Student: The target is a sporulation protein from Eubacteriales, with this sequence: MRGQKNDDVTRTDSAGVFADALGGETLLTLIGTRAVHIENYRSILVYTDSEIRIQCRHYILSVSGKKLKICYYDKDEMKISGRLEVIRFE

The starting binder is this nanobody: QVQLVESGGGMVQPGGSLRLSCAASGFPLSKNEMSWVRRAPGKGPEWVSTIYPSNNQKNYADSVKGRFTISRDNAKNTLYLQMNSLKPEDTALYYCAALDIEVRKLHWGQGTQVTVSS

Predicted starting complex, target first:
């Protein structure tokens, strides 16, 4: 284990998620059906109370539901809350 | 009422440069995510670049990285896109978009045309 660069990909279930994030992949962490935490997104393209569309590196992530809101965001992460119904990759 | 008005488009030869402007009124640019999105003829919208409200952080589509620079002037409430080394595939209608968390929507301008052709 000592001296291995990026050996964190040899890991528990959550450690694989870190390696994917380092490769620029968008990471979603669902809190039941009431919230999703999104990391490594590029932009927010649509924001309504029923649909939020997020630009990712190679696709658009569509979050659909009711009473959706962006709780906070910055360059690296955001959190969406509400009644989550559908998550689609387009 | 919020308005975004793009300008600075035009016709330019390959390898040329243009600077697009997006003047905002009724809405402070400094506290909100601002983006450039383009639409080429017969294609859907393609995200180009975003500037974030804190830390002057920026992000670019892979196709424009190294050639385009997004910036803003908070005193003039204006967003910019410096486009260098333009290619024919950059031909599109360029829109400014502003995320408005307070009213939970994006505001869009009407677009400014960029045509790269010999």
């Amino acid at each position: 284990m000592r001296g291995q660069k990026n050996d964190d990909v040899t890991r528990t279930d959550s450690a694989g998620v870190f390696a994917d994030a380092l490769g620029g992949e968008t990471l979603l962490t669902l809190i039941g059906t009431r919230a999703v935490h999104i990391e490594n997104y590029r932009s927010i393209l649509v924001y309504t109370d029923s649909e939020i569309r997020i630009q990712c590196r190679h696709y658009i992530l569509s979050v659909s539901g009711k009473k959706l809101k962006i709780c906070y965001y910055d360059k690296d992460e955001m959190k969406i809350s509400g009644r989550l119904e559908v998550i689609r990759f387009e | 009422q919020v308005q975004l008005v793009e300008s600075g488009g035009g016709m330019v030869q390959p390898g040329g440069s243009l600077r697009l402007s997006c003047a905002a009124s009724g809405f402070p640019l400094s506290k909100n995510e601002m983006s450039w999105v383009r639409r080429a003829p017969g294609k859907g919208p393609e995200w180009v670049s975003t500037i974030y409200p804190s830390n002057n952080q920026k992000n670019y589509a892979d196709s424009v990285k190294g050639r385009f620079t997004i910036s803003r002037d908070n005193a003039k409430n204006t967003l910019y896109l410096q486009m260098n080394s333009l290619k024919p595939e950059d031909t599109a209608l360029y829109y400014c978009a502003a995320l408005d968390i307070e009213v939970r929507k994006l505001h869009w301008g009407q677009g400014t045309q960029v045509t790269v052709s010999s």

Tutor: Every structure and every effect on binding here comes from computation, not from an experiment.

Student: The first step changes binder Ile101 to Leu and Arg104 to Gln, both in CDR3. Ile101 rests on target Ile70 and Tyr73, and Arg104 on target Tyr47 and Lys69. Is this variant predicted to bind worse?

Tutor: No, better, and both mutations carry forward. Leu101 keeps the old partners and adds target Tyr47. Gln104 lies against target Tyr47 and Asp49 and hydrogen-bonds to the Leu68 backbone. Removing a positive charge beside target Lys69 may help, though the two effects cannot be separated.

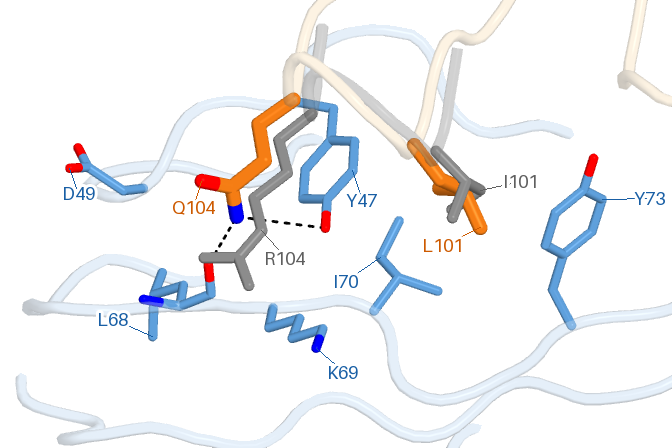
Arg104 to Gln and Ile101 to Leu, old side chains gray and new ones orange, with target Tyr47, Asp49, Lys69, Ile70 and Tyr73 in blue. Here and below, any dashes link polar atoms that lie close in one sampled model; the text goes by what most predictions agree on, which may be fewer bonds.

Student: Binder Tyr52, in CDR2, touches target Lys75 and hydrogen-bonds to the backbone of target Arg42. Would Tyr52 to Gln bind better or worse than the running best?

Tutor: Far worse, by prediction. No reliable binding arrangement emerges. Glutamine can form hydrogen bonds, but probably cannot replace the ring's reach and flat surface.

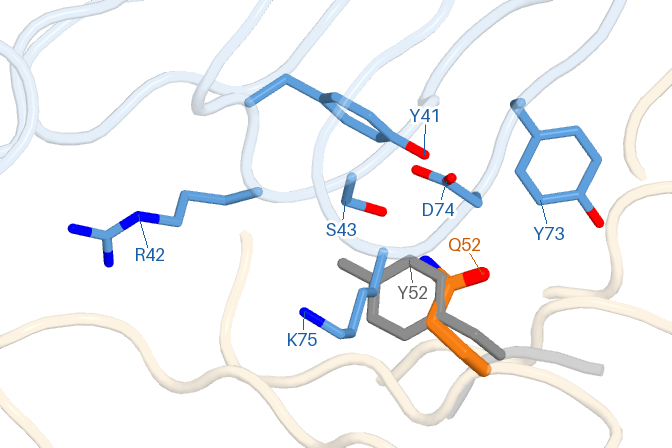
Tyr52 to Gln, with target Tyr41, Arg42 and Lys75.

Student: In CDR1, binder Glu33 and Ser35 hydrogen-bond to target Ser43, and Glu33 also packs and bonds with target Ile44 and Tyr73. In CDR3, Asp100 grazes target Tyr47. Does combining Glu33 to Asp, Ser35 to Thr and Asp100 to Thr strengthen the binder's hold?

Tutor: No, predicted binding gets much weaker, and the binder's placement becomes uncertain. A shorter acid or an extra methyl group might disturb the fit around target Ser43, but no single mutation can be blamed.

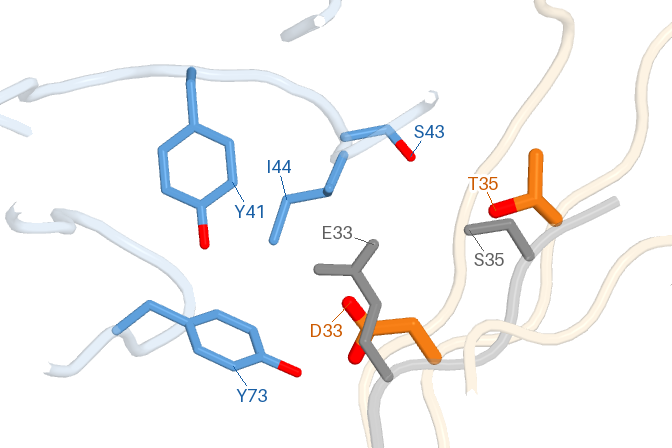
Glu33 to Asp and Ser35 to Thr, with target Ser43, Ile44 and Tyr73.

Student: Binder Lys105, in CDR3, makes a backbone-to-backbone hydrogen bond with target Tyr47. True or false: Lys105 to Ser strengthens binding.

Tutor: False; modelled binding is far weaker, with no dependable complex. Serine has the same backbone atoms, so the contacts do not explain this.

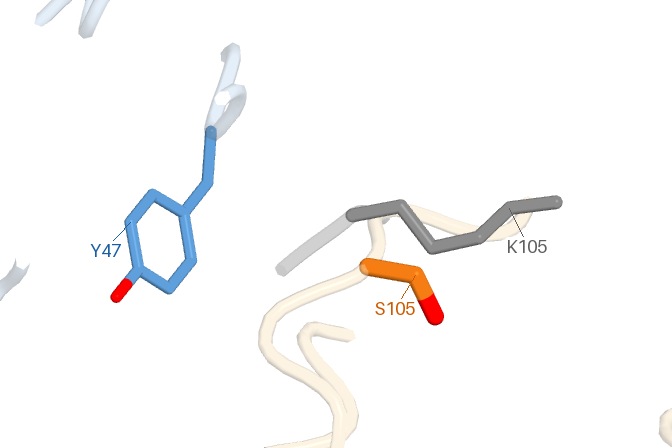
Lys105 to Ser, overlaid on the earlier pose, with target Tyr47.

Student: In CDR3, binder Leu99 sits against target Ile44, Tyr47 and Tyr73, and binder Leu106 against target Leu45 and Val46. If we change Leu99 to Trp and Leu106 to Trp, do we lose affinity?

Tutor: Yes, predicted affinity falls sharply, and the binder finds no convincing position. Both patches are hydrophobic, but two bulky indole rings are probably more than they can accommodate.

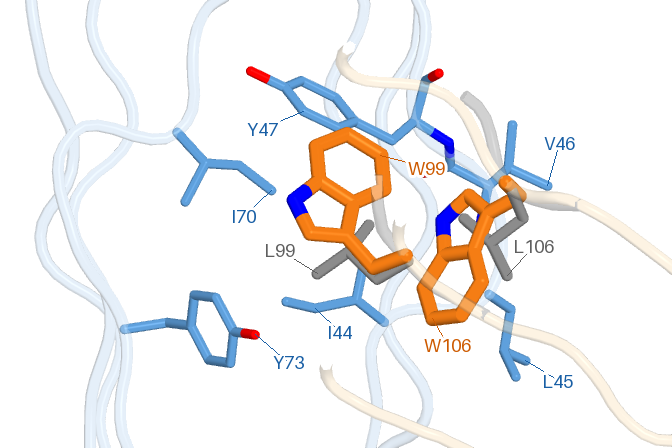
Leu99 to Trp and Leu106 to Trp on the earlier pose, with target Ile44, Leu45, Val46, Tyr47 and Tyr73.

Student: Binder Gln104 contacts target Tyr47, Asp49 and the Leu68 backbone. Does Gln104 to Lys make the binder stick better?

Tutor: Yes, it improves predicted binding and joins the running best. Lys104 keeps those contacts and forms a salt bridge with target Asp49, a likely source of the gain. The original arginine was positive too, so where the charge sits seems to matter. Binder Tyr52 also picks up target Tyr41 and Asp74.

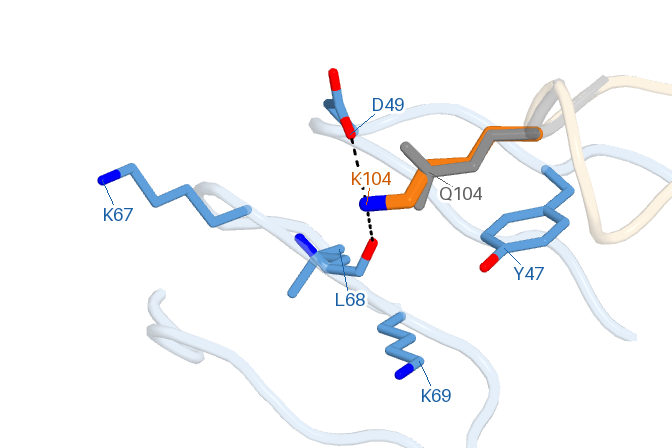
Gln104 to Lys, with target Tyr47, Asp49 and Leu68.

Student: Binder Asn32, in CDR1, only brushes target Tyr73, while binder Leu106 covers target Leu45 and Val46. Is the variant with Asn32 to Arg and Leu106 to Gly going to bind worse?

Tutor: Yes, far worse in the prediction, which yields no trustworthy structure. Glycine removes a hydrophobic side chain and loosens the backbone, a plausible cost, although the large arginine may contribute.

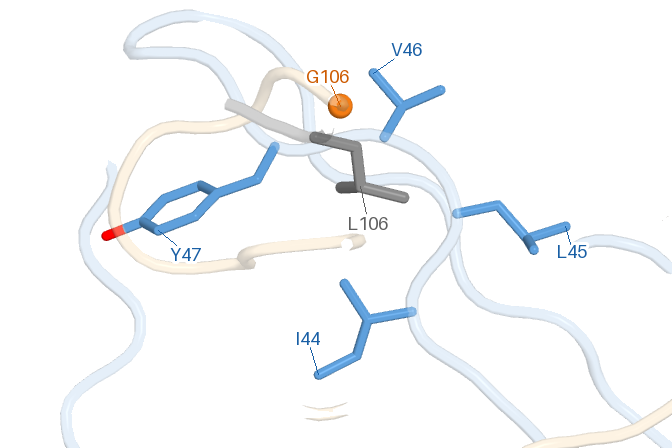
Leu106 to Gly on the earlier pose, with target Leu45 and Val46.

Student: Binder Tyr52 meets target Tyr41, Arg42, Asp74 and Lys75, and binder Leu101 meets target Tyr47, Ile70 and Tyr73. Would Tyr52 to Pro with Leu101 to Gln bind better or worse than the running best?

Tutor: Much worse, as computed, and the docking is unresolved. Proline gives up the aromatic ring and hydroxyl, while glutamine brings a polar amide to a greasy patch. Either could be responsible.

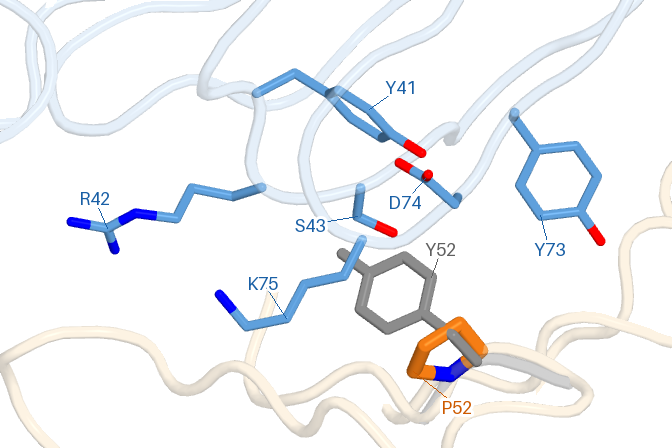
Tyr52 to Pro on the earlier pose, with target Tyr41, Arg42, Asp74 and Lys75.

Student: Binder Lys104 lies along target Tyr47 and bonds with target Asp49 and the Leu68 backbone. Does Lys104 to Met strengthen the hold?

Tutor: No, predicted binding gets far weaker, with no settled placement. Methionine is similarly long but lacks a polar tip. Since glutamine also served here, the missing feature may be a hydrogen-bond donor as much as a charge.

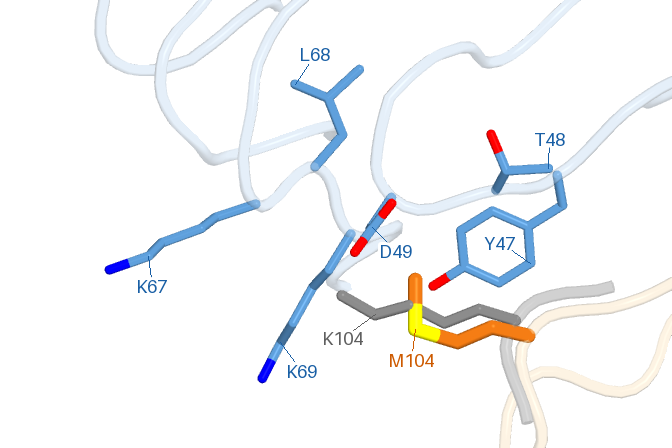
Lys104 to Met, with target Tyr47, Asp49 and Leu68.

Student: Binder Tyr52 still rests on target Tyr41, Asp74 and Lys75 and bonds to the Arg42 backbone. True or false: Tyr52 to Trp strengthens binding.

Tutor: False; modelled binding gets weaker. Trp52 spreads onto target Arg42 and Tyr73 and hydrogen-bonds to target Tyr41 and the Asp74 backbone. However, the Arg42 backbone bond disappears, and binder Pro53 leaves target Tyr73. Broader contact apparently does not make up for tyrosine's particular fit.

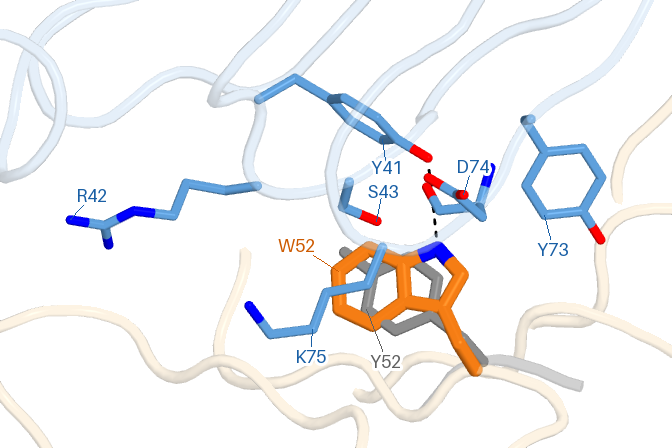
Tyr52 to Trp, with target Tyr41, Arg42, Tyr73 and Asp74.

Student: Binder Lys31, in CDR1, scarcely reaches target Tyr73, and Thr50, in CDR2, hydrogen-bonds to target Ser43. If we change Lys31 to Gly and Thr50 to Ser, do we lose affinity?

Tutor: No, we gain predicted affinity, and both are kept. Ser50 retains the bond, and Gly31 stays peripheral. Binder framework residue Trp47 gains a hydrogen bond to target Ser43 and binder Asn59 reaches target Lys75, though binder Glu33 stops packing against target Ile44. Shedding threonine's methyl may let neighbors settle, but the glycine could matter too.

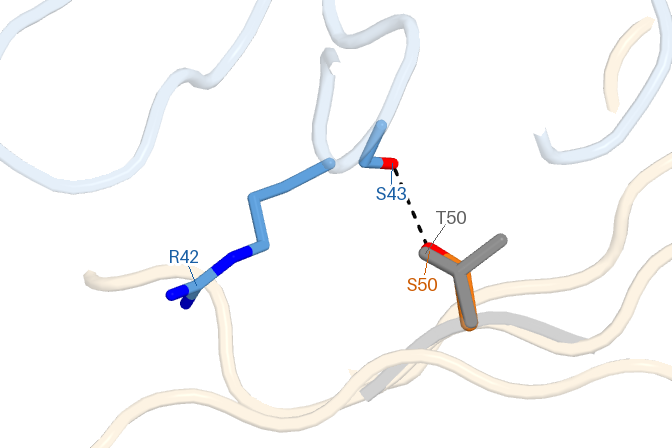
Thr50 to Ser, with target Arg42 and Ser43.

Student: Binder Ser50 now supplies that bond to target Ser43. Does Ser50 to Leu make the binder stick better?

Tutor: No, it makes predicted binding much worse, leaving no credible arrangement. Leucine has no hydroxyl and probably crowds a tight polar spot.

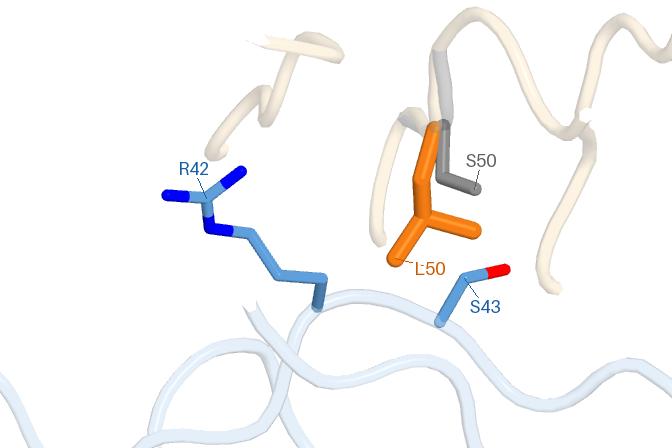
Ser50 to Leu on the earlier pose, with target Arg42 and Ser43.

Student: Binder Ser50 bonds to target Ser43, binder Tyr52 spans target Tyr41, Arg42 and Tyr73 through Lys75, and binder Leu106 covers target Leu45 and Val46. Is a variant with Ser50 to Thr, Tyr52 to His and Leu106 to Met going to bind worse?

Tutor: Yes, far worse, as modelled. Thr50 and Met106 keep their partners. His52 preserves the Arg42 backbone bond but loses target Tyr73 and Asp74, and the contacts recently gained by binder Trp47 and Asn59 vanish. The smaller ring and the restored methyl may both cost something.

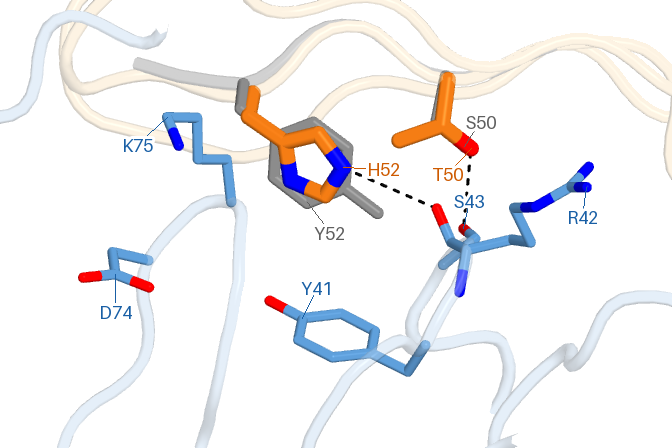
Tyr52 to His and Ser50 to Thr, the old binder overlaid on the new pose, with target Tyr41, Arg42, Ser43 and Lys75.

Student: Binder Leu99 and Leu101 share target Tyr47 and Tyr73, and touch target Ile44 and Ile70 respectively. Would Leu99 to Phe with Leu101 to Val bind better or worse than the running best?

Tutor: Far worse, by prediction, with no clear binding mode. Both replacements are hydrophobic, one larger and one shorter, which suggests that this patch is selective about shape.

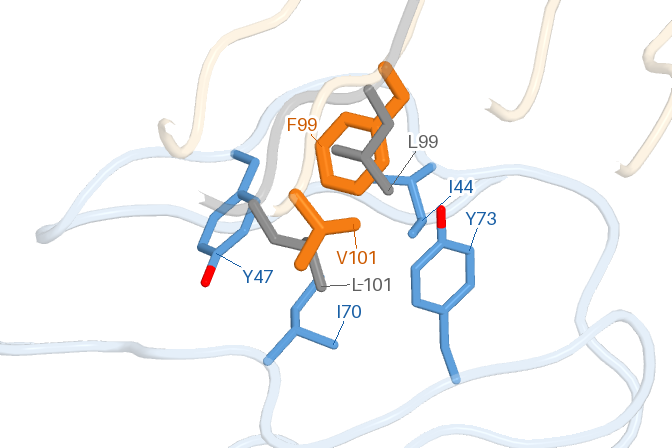
Leu99 to Phe and Leu101 to Val, with target Ile44, Tyr47, Ile70 and Tyr73.

Student: Binder Asn32 skims target Tyr73, and binder Ser50 bonds to target Ser43. Do Asn32 to Val and Ser50 to Lys strengthen the hold?

Tutor: No, computed binding gets much weaker, and the complex is poorly defined. Lysine probably overfills the site and brings positive charge near target Arg42, though the valine's share is unknown.

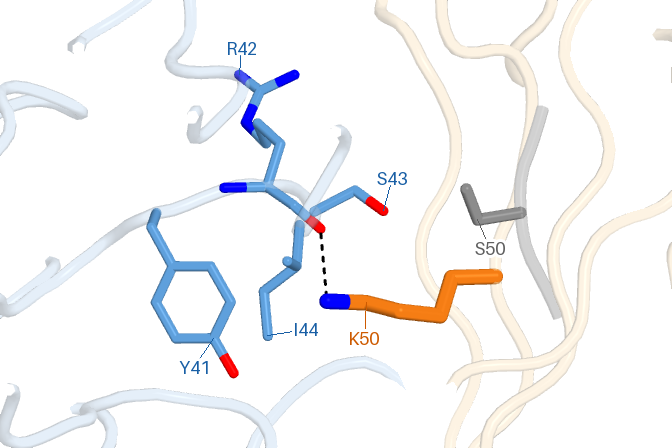
Ser50 to Lys, with target Arg42 and Ser43.

Student: Binder Ser50 engages target Ser43, binder Tyr52 the target patch around Arg42 and Lys75, and binder Leu101 the one around Ile70. True or false: Ser50 to Pro, Tyr52 to Leu and Leu101 to Val together strengthen binding.

Tutor: False; predicted binding is far weaker, and the binder cannot be placed reliably. Losing a hydroxyl, an aromatic ring and some hydrophobic reach plausibly undermines several sites at once.

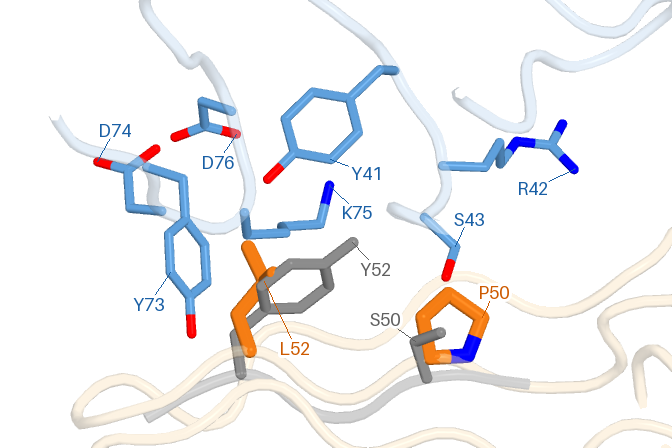
Tyr52 to Leu and Ser50 to Pro on the earlier pose, with target Arg42, Ser43, Tyr73 and Lys75.

Student: Binder Glu33 hydrogen-bonds with target Ser43, Ile44 and Tyr73. In CDR2, Gln57 and Asn59 touch target Lys75, and Asn59 also lies against target Arg42 and bonds to its backbone. If we change Glu33 to Met, Gln57 to Tyr and Asn59 to Phe, do we lose affinity?

Tutor: No, predicted affinity rises, and all three carry forward. Met33 packs against the same three target residues and keeps its backbone bond to Tyr73. Tyr57 rests on target Lys75, Phe59 rests on target Arg42, and binder Leu106 gains target Tyr47. Nonpolar packing may outweigh the lost hydrogen bonds and the lost salt bridges, from binder Asp62 to target Arg57 and binder Lys104 to target Asp49. No one mutation can take the credit.

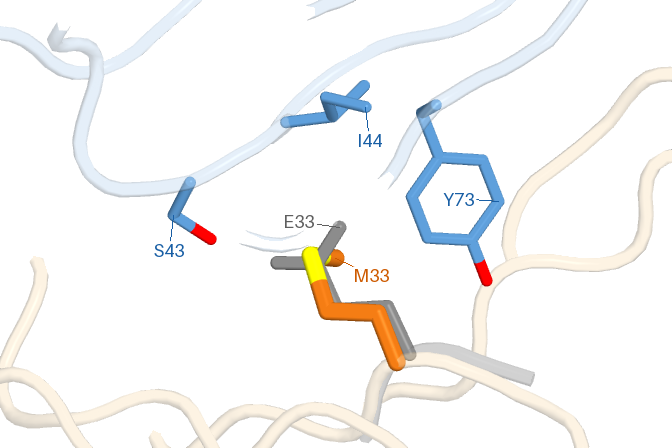
Glu33 to Met, with target Ser43, Ile44 and Tyr73.

Student: Binder Gly31 grazes target Tyr73, binder Tyr52 contacts target Tyr41, Arg42 and Tyr73 through Lys75, and binder Leu101 contacts target Tyr47, Ile70 and Tyr73. Do Gly31 to Glu, Tyr52 to Leu and Leu101 to Phe make the binder stick better?

Tutor: No, they make modelled binding far worse. Glu31 has no stable partner, and Phe101 keeps leucine's. Leu52 retains only target Tyr73 and Lys75, and binder Met33 loses its backbone bond. The losses at position 52, including the Arg42 backbone bond, look the likeliest cause, though this step cannot isolate them.

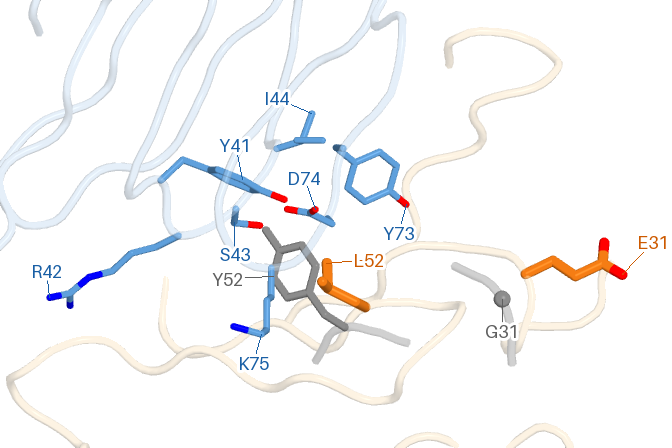
Tyr52 to Leu and Gly31 to Glu, with target Tyr41, Arg42, Tyr73 and Lys75.

Student: Binder Ser35 hydrogen-bonds to target Ser43, and binder Leu99 nestles among target Ile44, Tyr47 and Tyr73. Is the variant with Ser35 to Leu and Leu99 to Phe going to bind worse?

Tutor: Yes, it is predicted to be much worse, with no well-defined complex. Both mutations add bulk and one removes a hydroxyl, so crowding or the missing bond could explain it.

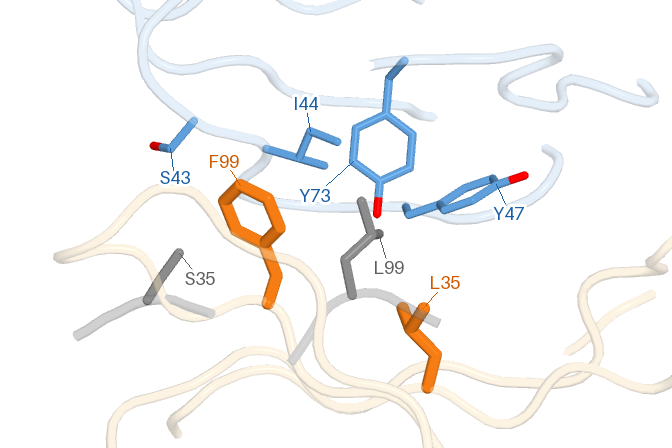
Leu99 to Phe and Ser35 to Leu, with target Ser43, Ile44, Tyr47 and Tyr73.

Student: Which design comes out best overall?

Tutor: The one carrying Lys31 to Gly, Glu33 to Met, Thr50 to Ser, Gln57 to Tyr, Asn59 to Phe, Ile101 to Leu and Arg104 to Lys, numbered sequentially along the chain rather than by an antibody scheme. It is predicted to bind far better than the start, with a confidently modelled interface. Its sequence is: QVQLVESGGGMVQPGGSLRLSCAASGFPLSGNMMSWVRRAPGKGPEWVSSIYPSNNYKFYADSVKGRFTISRDNAKNTLYLQMNSLKPEDTALYYCAALDLEVKKLHWGQGTQVTVSS

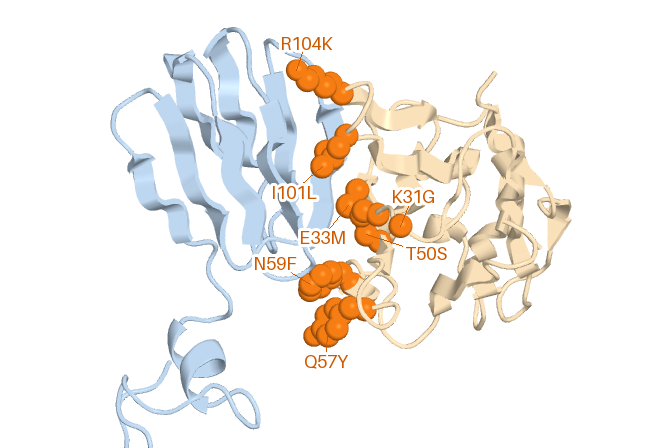
The whole final complex, target pale blue and binder pale orange, with side chains that differ from the start as orange spheres.

Student: So what does this target want from a binder?

Tutor: The predictions favor leucines at binder positions 99, 101 and 106, covering the target's strand residues Ile44 through Tyr47, Ile70 and Tyr73. Around target Ser43, they favor small hydroxyl side chains, binder Ser35 and Ser50, beside framework Trp47. Binder Tyr52 combines broad packing with a bond to the target's Arg42 backbone, and every variant replacing it fares worse.

They also favor lysine at binder position 104, against target Tyr47, although its salt bridge does not persist. As a group, binder Met33, Tyr57 and Phe59 are preferred to the polar originals.

On the binder, they argue against bulk at 50, methionine at 104 and serine at 105. Less certainly, because those mutations come in combinations, they discourage enlarging Ser35, placing an aromatic ring at 99, shortening Leu101 or replacing Leu106.